The target is a DUF1330 domain-containing protein from Pseudomonadota.

Target sequence: MPAYVIGEVKILKPDELGAYGRMVAEAVARYGGRYLARGAEPFVFEGGPAHNVLLIEFPDGETARKWYASPEYQAAKKLREGKTNLRLCVIEP

Starting nanobody, numbered sequentially along the chain: QLQLVESGGGLVQAGGSMRLSCAASRNIGSSYMGWHRQAPGKQRELVAKISRYTTYYADSVKGRFTISRDNTKNTVYLQMNSLKVEDTAVYYCAAATNVFDWDYWGQGTQVTVSS

Predicted structure:
Amino acid sequence: MPAYVIGEVKILKPDELGAYGRMVAEAVARYGGRYLARGAEPFVFEGGPAHNVLLIEFPDGETARKWYASPEYQAAKKLREGKTNLRLCVIEP
Amino acid sequence: QLQLVESGGGLVQAGGSMRLSCAASRNIGSSYMGWHRQAPGKQRELVAKISRYTTYYADSVKGRFTISRDNTKNTVYLQMNSLKVEDTAVYYCAAATNVFDWDYWGQGTQVTVSS
């Protein structure tokens, strides 16, 4: 059953995230994920201002957790330290 | 493969106006489009950005520059009014398919503002 990684990202340093963007995309692909949104701008109906949305489909929740814990993703994560505010979770509907 | 081609640059007197155009080779949907500039000896900076719902302007150009798009022509425009010598730079059109990085760049067009 597919799992979905959901992110809400506020960009703090927009010109400093290119390497992160490339590395995270490679890590997602390595673990069989695919992006459904890569920082989409939401149209807000309710709940005040929103940030850009990440949505990644993985084959299952175990694979999503392996991706998050992976050396590839953890290396990418270091490149975004101090440059984003990110809320990131996975759901298994 | 996306190609971006800028046009409209050249020489203009301070206080004048100029419109830059950026034609994309295909529709990029809900992607971000923007204009960056690089003055001699300086780092490239974001000047203006347009998304589906919002625009952004650098403080140095607010009130003078306007970004717009024509989706039927896959074209983004930068209207530059009240130009200053400090606006002299190579202007680059860019497109982003993600929020973290500008994936595609034009070759740039020179804007020179003389006093």

All structures and binding effects described here, however plausible, are computed predictions rather than measurements.

## Step 1: Y32F and Y53R

In the binder's CDR1, Y32 hydrogen-bonds to target N52 and the G39 backbone. In CDR2, Y53 lies against target E41, P42 and F43, with a backbone hydrogen bond to E41. Modelled with the target, the Y32F/Y53R variant appears to bind more strongly and becomes the parent for subsequent mutations. F32 only grazes its neighbours, while R53 retains E41 and F43. Binder L46 and Y56 gain contacts with target D15 and P14, respectively, and binder T54 loses its packing on E41. A positive charge near E41 may help, although this step cannot separate the mutations.

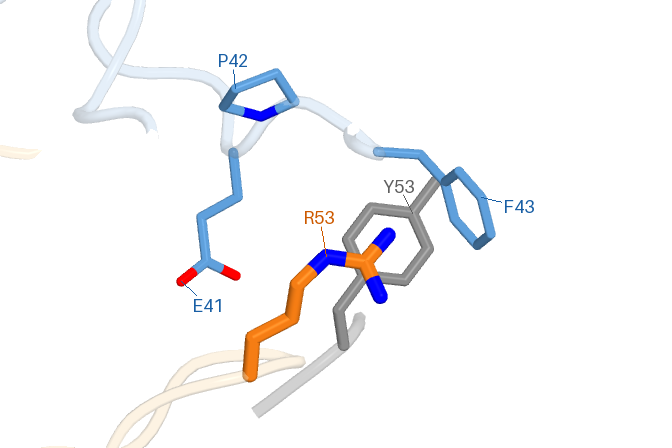
Y53R beside target E41, P42 and F43, with the old side chain gray, the new one orange and target residues blue. Only one of the repeated predictions is pictured each time, with dashes for its possible hydrogen bonds; only those that persist from model to model count as bonds in the text.

## Step 2: T54S

Binder T54, in CDR2, hydrogen-bonds to target E41. There is reason to expect that T54S makes binding neither stronger nor weaker, so the parent stands. Serine keeps the bond, suggesting that the threonine methyl group is dispensable.

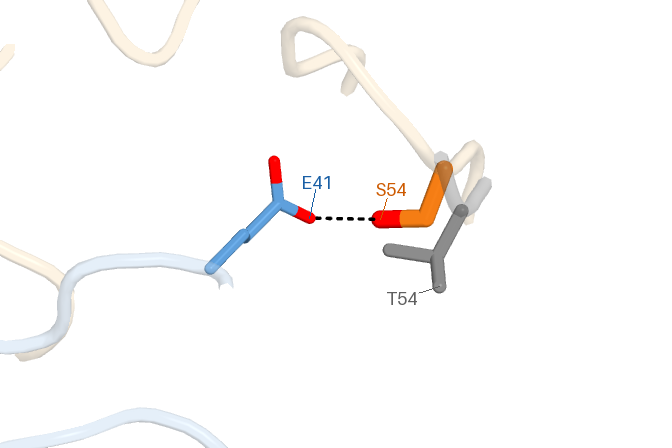
T54S beside target E41.

## Step 3: S51Y

S51, also in CDR2, makes another hydrogen bond to target E41. The prediction is that S51Y greatly weakens binding, and it is discarded. No reliable binding pose emerges, plausibly because a ring cannot fit in the space serine occupies.

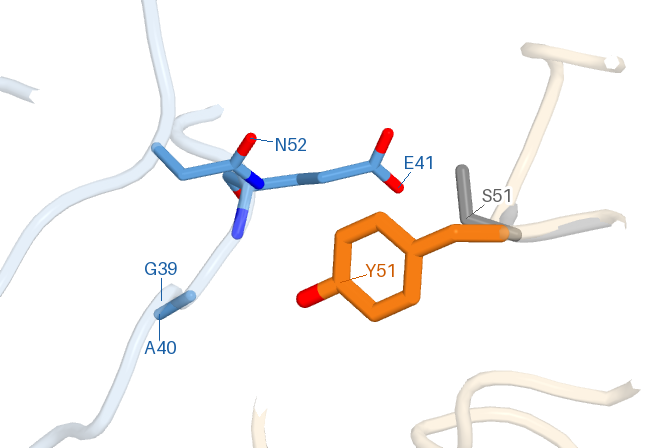
S51Y overlaid on the parent's pose, with target G39, A40, E41 and N52.

## Step 4: R53Y

This reversion replaces the CDR2 arginine that rests against target E41 and F43. The modelled complex bearing R53Y is likely looser than the parent's, so arginine stays. Tyrosine regains target P42, and binder T54 again packs against E41. However, binder L46 and Y56 lose their contacts, and binder R52 loses a backbone hydrogen bond to E41. This isolates a benefit from arginine, perhaps through charge and the way it seats the nanobody.

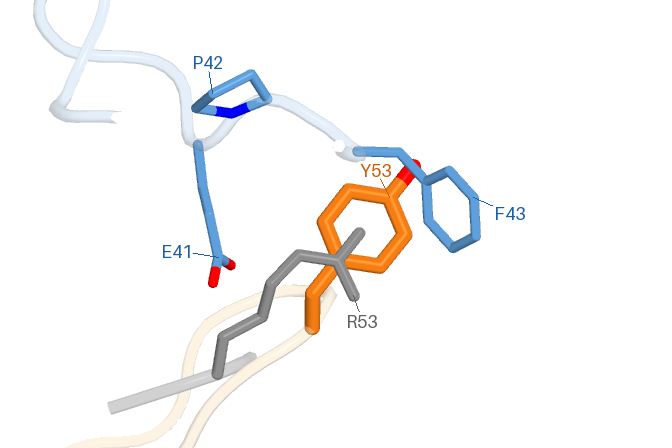
R53Y beside target E41, P42 and F43.

## Step 5: Y56D and F100G

Y56 in CDR2 touches target P14, while F100 in CDR3 sits among target V9, I11, L17, Y20, G21 and L54. The modelled Y56D/F100G variant is seemingly a far weaker binder and is dropped. It cannot be placed with confidence. Emptying the hydrophobic pocket is a likely cause, but losing the ring on P14 may contribute.

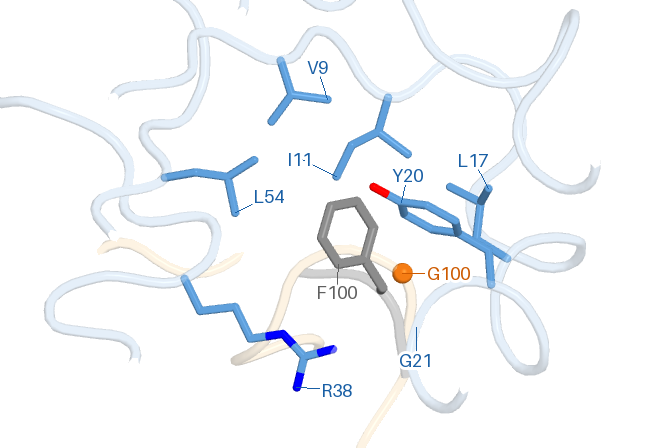
F100G among target V9, I11, L17, Y20, G21 and L54.

## Step 6: R52K and R53K

Both CDR2 arginines hydrogen-bond to target E41 through their backbones, and R53 also leans on E41 and F43. R52K/R53K is expected to leave binding about the same, and the parent is retained. Both backbone bonds persist, although K53 loses target F43. Positive charge may therefore matter more here than arginine's particular shape.

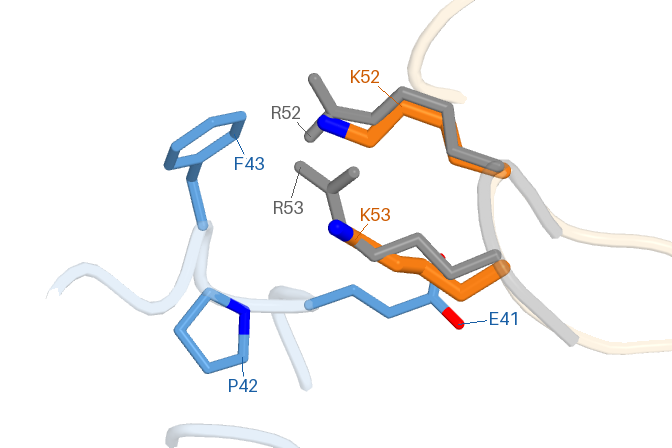
R52K and R53K beside target E41, P42 and F43.

## Step 7: V99Y and F100V

V99 in CDR3 contacts target I11, G39 and N52 and pairs backbone to backbone with R38, while its neighbour F100 fills the hydrophobic pocket. V99Y/F100V is predicted to weaken binding sharply and is not kept. The model yields no dependable pose. Tyrosine may crowd one site while valine underfills the other, but their shares are unresolved.

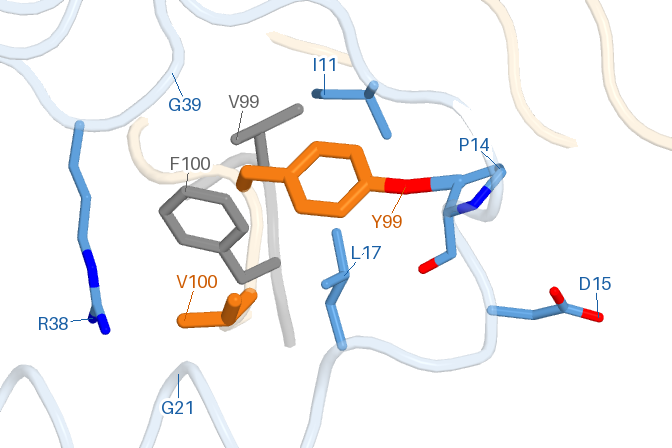
V99Y and F100V with target I11, P14, D15, L17, G21, R38 and G39.

## Step 8: I28F and R53Y

I28 in CDR1 has no persistent target contact, whereas binder R53 engages target E41 and F43. The computed complex with I28F/R53Y is likely looser than with the parent, which stands. F28 also makes no lasting contact, and the interface shifts much as in step 4, losing target P14 and D15. The reversion alone could account for the result.

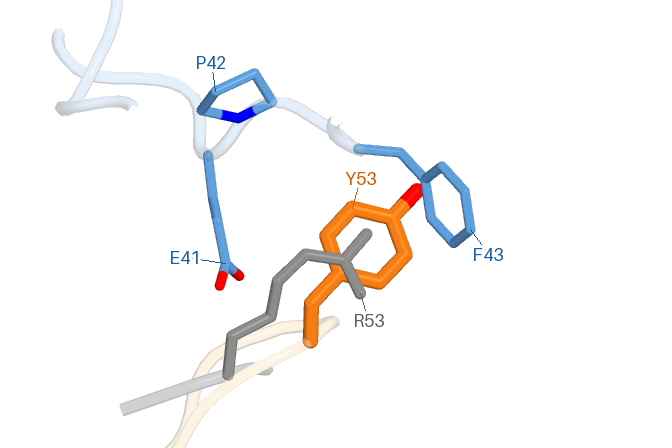
R53Y with target E41, P42 and F43.

## Step 9: T97D

T97 in CDR3 only brushes target R38. In the modelled complex, the T97D variant is seemingly a stronger binder, and it becomes the parent. D97 touches R38 just as lightly, so direct contacts do not explain the gain. Longer-range attraction between the carboxylate and the arginine is one possibility.

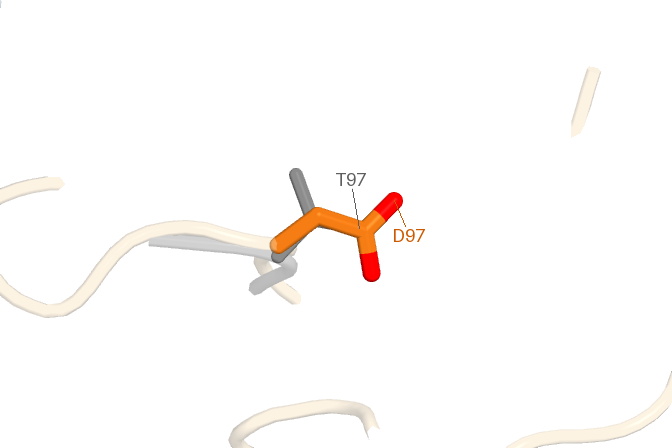
T97D, with no target residue near enough to be drawn.

## Step 10: R53Y and A96S

Binder R53 now also hydrogen-bonds to the backbone of target E41 and P42, while A96 in CDR3 has no stable contact. There is reason to expect weaker binding from R53Y/A96S, and neither mutation is kept. Y53 packs against P42 but lacks those extra bonds, although binder T54 gains a backbone bond to E41. S96 finds no steady partner, so losing arginine is again the likelier cause.

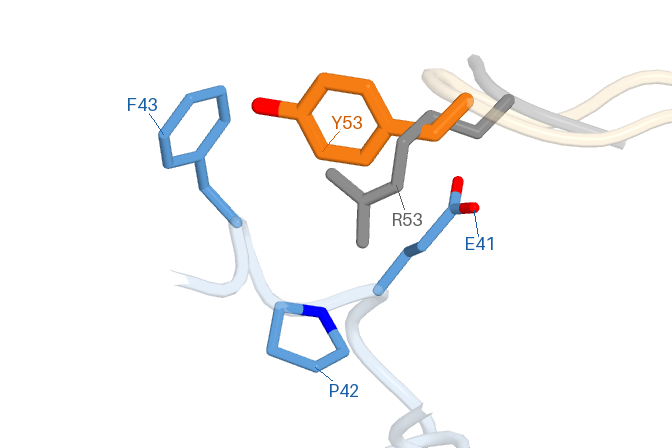
R53Y next to target E41, P42 and F43.

## Step 11: F32D

F32 in CDR1 makes only glancing contact with target G39 and N52. The prediction is that F32D greatly weakens binding, so phenylalanine stays. D32 holds no contact, and packing is lost between binder L46 and target D15 and between binder D101 and target R22. The ring may support the surrounding interface, or the new charge may be repelled by target E41.

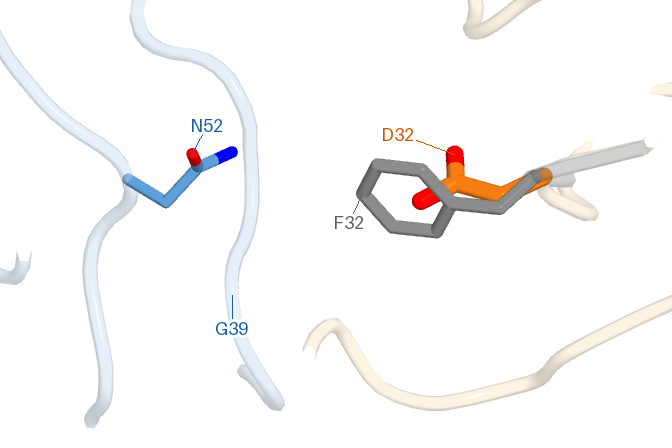
F32D beside target G39 and N52.

## Step 12: D101T

D101 in CDR3 lies against G18 and R22 on a target helix and forms a salt bridge with R22. The modelled complex bearing D101T is likely much looser than the parent's, and the mutation is rejected. T101 touches target G18 and G21 but loses R22. Neutral packing apparently cannot replace the charge pair.

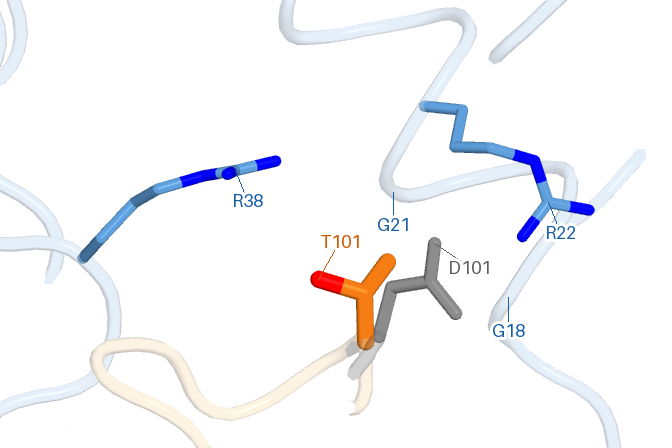
D101T with target G18, G21, R22 and R38.

## Step 13: R53K and F100V

Binder R53 engages target E41 through F43, while binder F100 occupies the pocket and now shares a backbone hydrogen bond with target G18. As modelled, the R53K/F100V variant appears to bind far more weakly and is set aside. Its placement is uncertain. Because lysine is tolerated in step 6, albeit in an earlier parent, the smaller pocket residue is the main suspect.

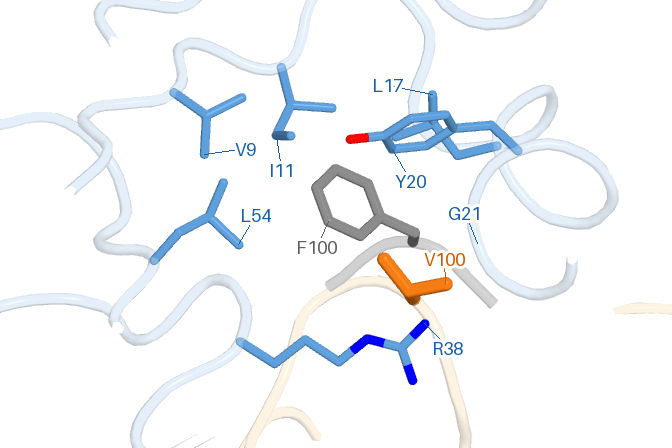
F100V among target V9, I11, L17, Y20, G21 and L54.

## Step 14: R53Y and V99Y

Binder R53 bonds to the target's E41 loop, and binder V99 fits against target I11, G39 and N52. R53Y/V99Y is expected to make binding much weaker, so the parent remains. No trustworthy pose is found. The penalty exceeds that of R53Y alone in step 4, suggesting that tyrosine is too bulky for position 99.

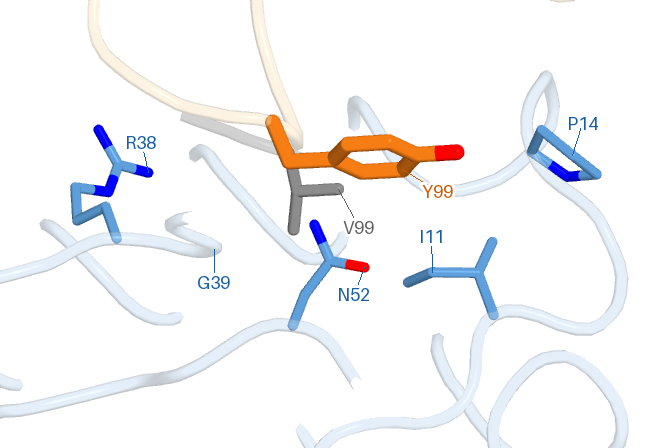
V99Y with target I11, P14, R38, G39 and N52.

## Step 15: F100Y and D101I

In CDR3, F100 reaches target V9 and L54 within the pocket, and D101 pairs with target R22. F100Y/D101I is predicted to weaken binding and is not adopted. Y100 retains target I11, L17, Y20 and G21 but loses V9, L54 and the G18 bond. I101 touches target G21 and R22 without a salt bridge. Both the hydroxyl in a nonpolar pocket and the missing charge could contribute.

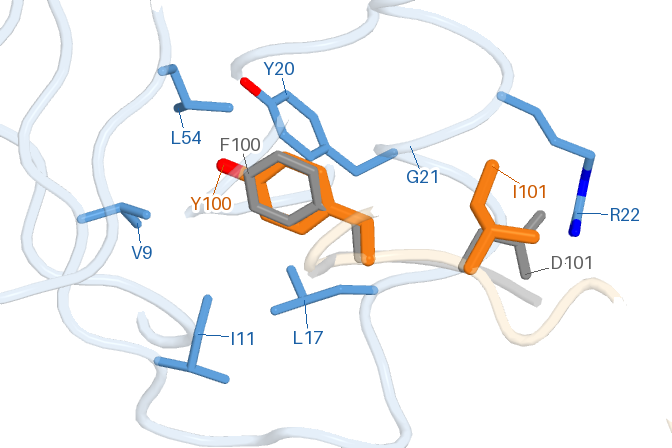
F100Y and D101I with target V9, I11, L17, Y20, G21, R22 and L54.

## Step 16: S51G and T54S

S51 and T54 in CDR2 each hydrogen-bond to target E41. The computed complex with S51G/T54S is likely tighter than with the parent, and both mutations are kept. G51 scarcely meets E41, but S54 bonds to it through both backbone and side chain. Binder F32 now packs against E41, and framework L46 gains a backbone hydrogen bond to target D15. Glycine may let the loop settle closer. Since T54S alone changes little in step 2, the gain may come from S51G or from the combination.

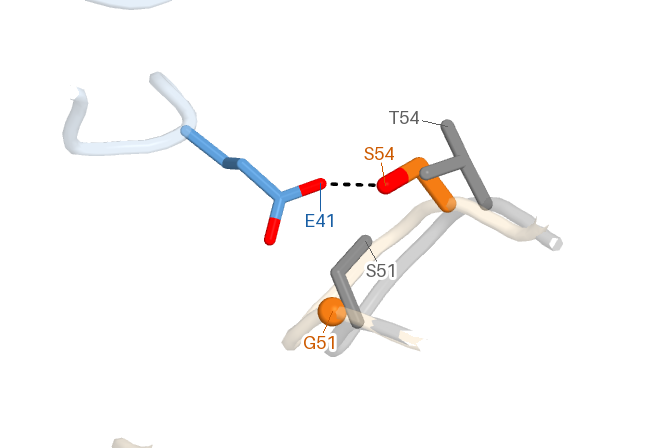
S51G and T54S beside target E41.

## Step 17: G51F and D97R

G51 in CDR2 lightly touches target E41, as D97 in CDR3 does target R38. The modelled G51F/D97R variant is seemingly a far weaker binder and is discarded. It has no well-defined pose. A ring at position 51 may clash, as proposed for S51Y, and R97 may repel target R38.

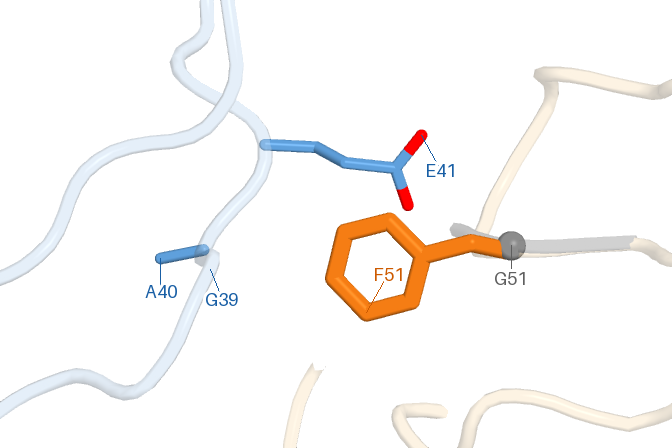
G51F overlaid on the parent's pose, with target G39, A40 and E41.

## Final design and target preferences

The best design, from step 16, carries Y32F, S51G, Y53R, T54S and T97D. Its interface is confidently modelled, and it is predicted to bind far better than the starting nanobody.

Final sequence: QLQLVESGGGLVQAGGSMRLSCAASRNIGSSFMGWHRQAPGKQRELVAKIGRRSTYYADSVKGRFTISRDNTKNTVYLQMNSLKVEDTAVYYCAAADNVFDWDYWGQGTQVTVSS

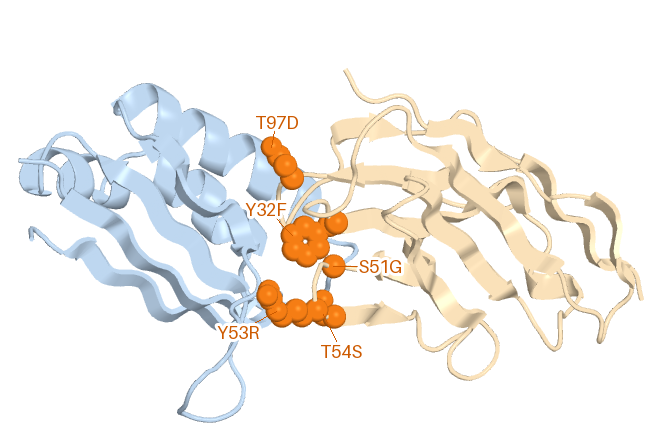
The final complex, with the target pale blue, the binder pale orange and side chains that differ from the start as orange spheres.

In CDR3, the predictions favor phenylalanine at position 100 for the target's hydrophobic pocket, flanked by a compact valine at 99 and an aspartate at 101 that pairs with target R22. Aspartate is also preferred at 97, near target R38.

In CDR2, they favor surrounding target E41 with hydrogen bonds, using a positive residue at 53, a small hydroxyl side chain at 54 and very little bulk at 51. Glycine at 51 with serine at 54 is the best pairing tried. An aromatic residue at binder position 32 and contacts from binder L46 and Y56 to target P14 and D15 complete the interface.

The predictions argue against tyrosine at 51 or 53, aspartate at 32 and loss of the charge at 101. On the evidence of paired mutations only, they also disfavor a large ring at 99 and a smaller or more polar residue at 100.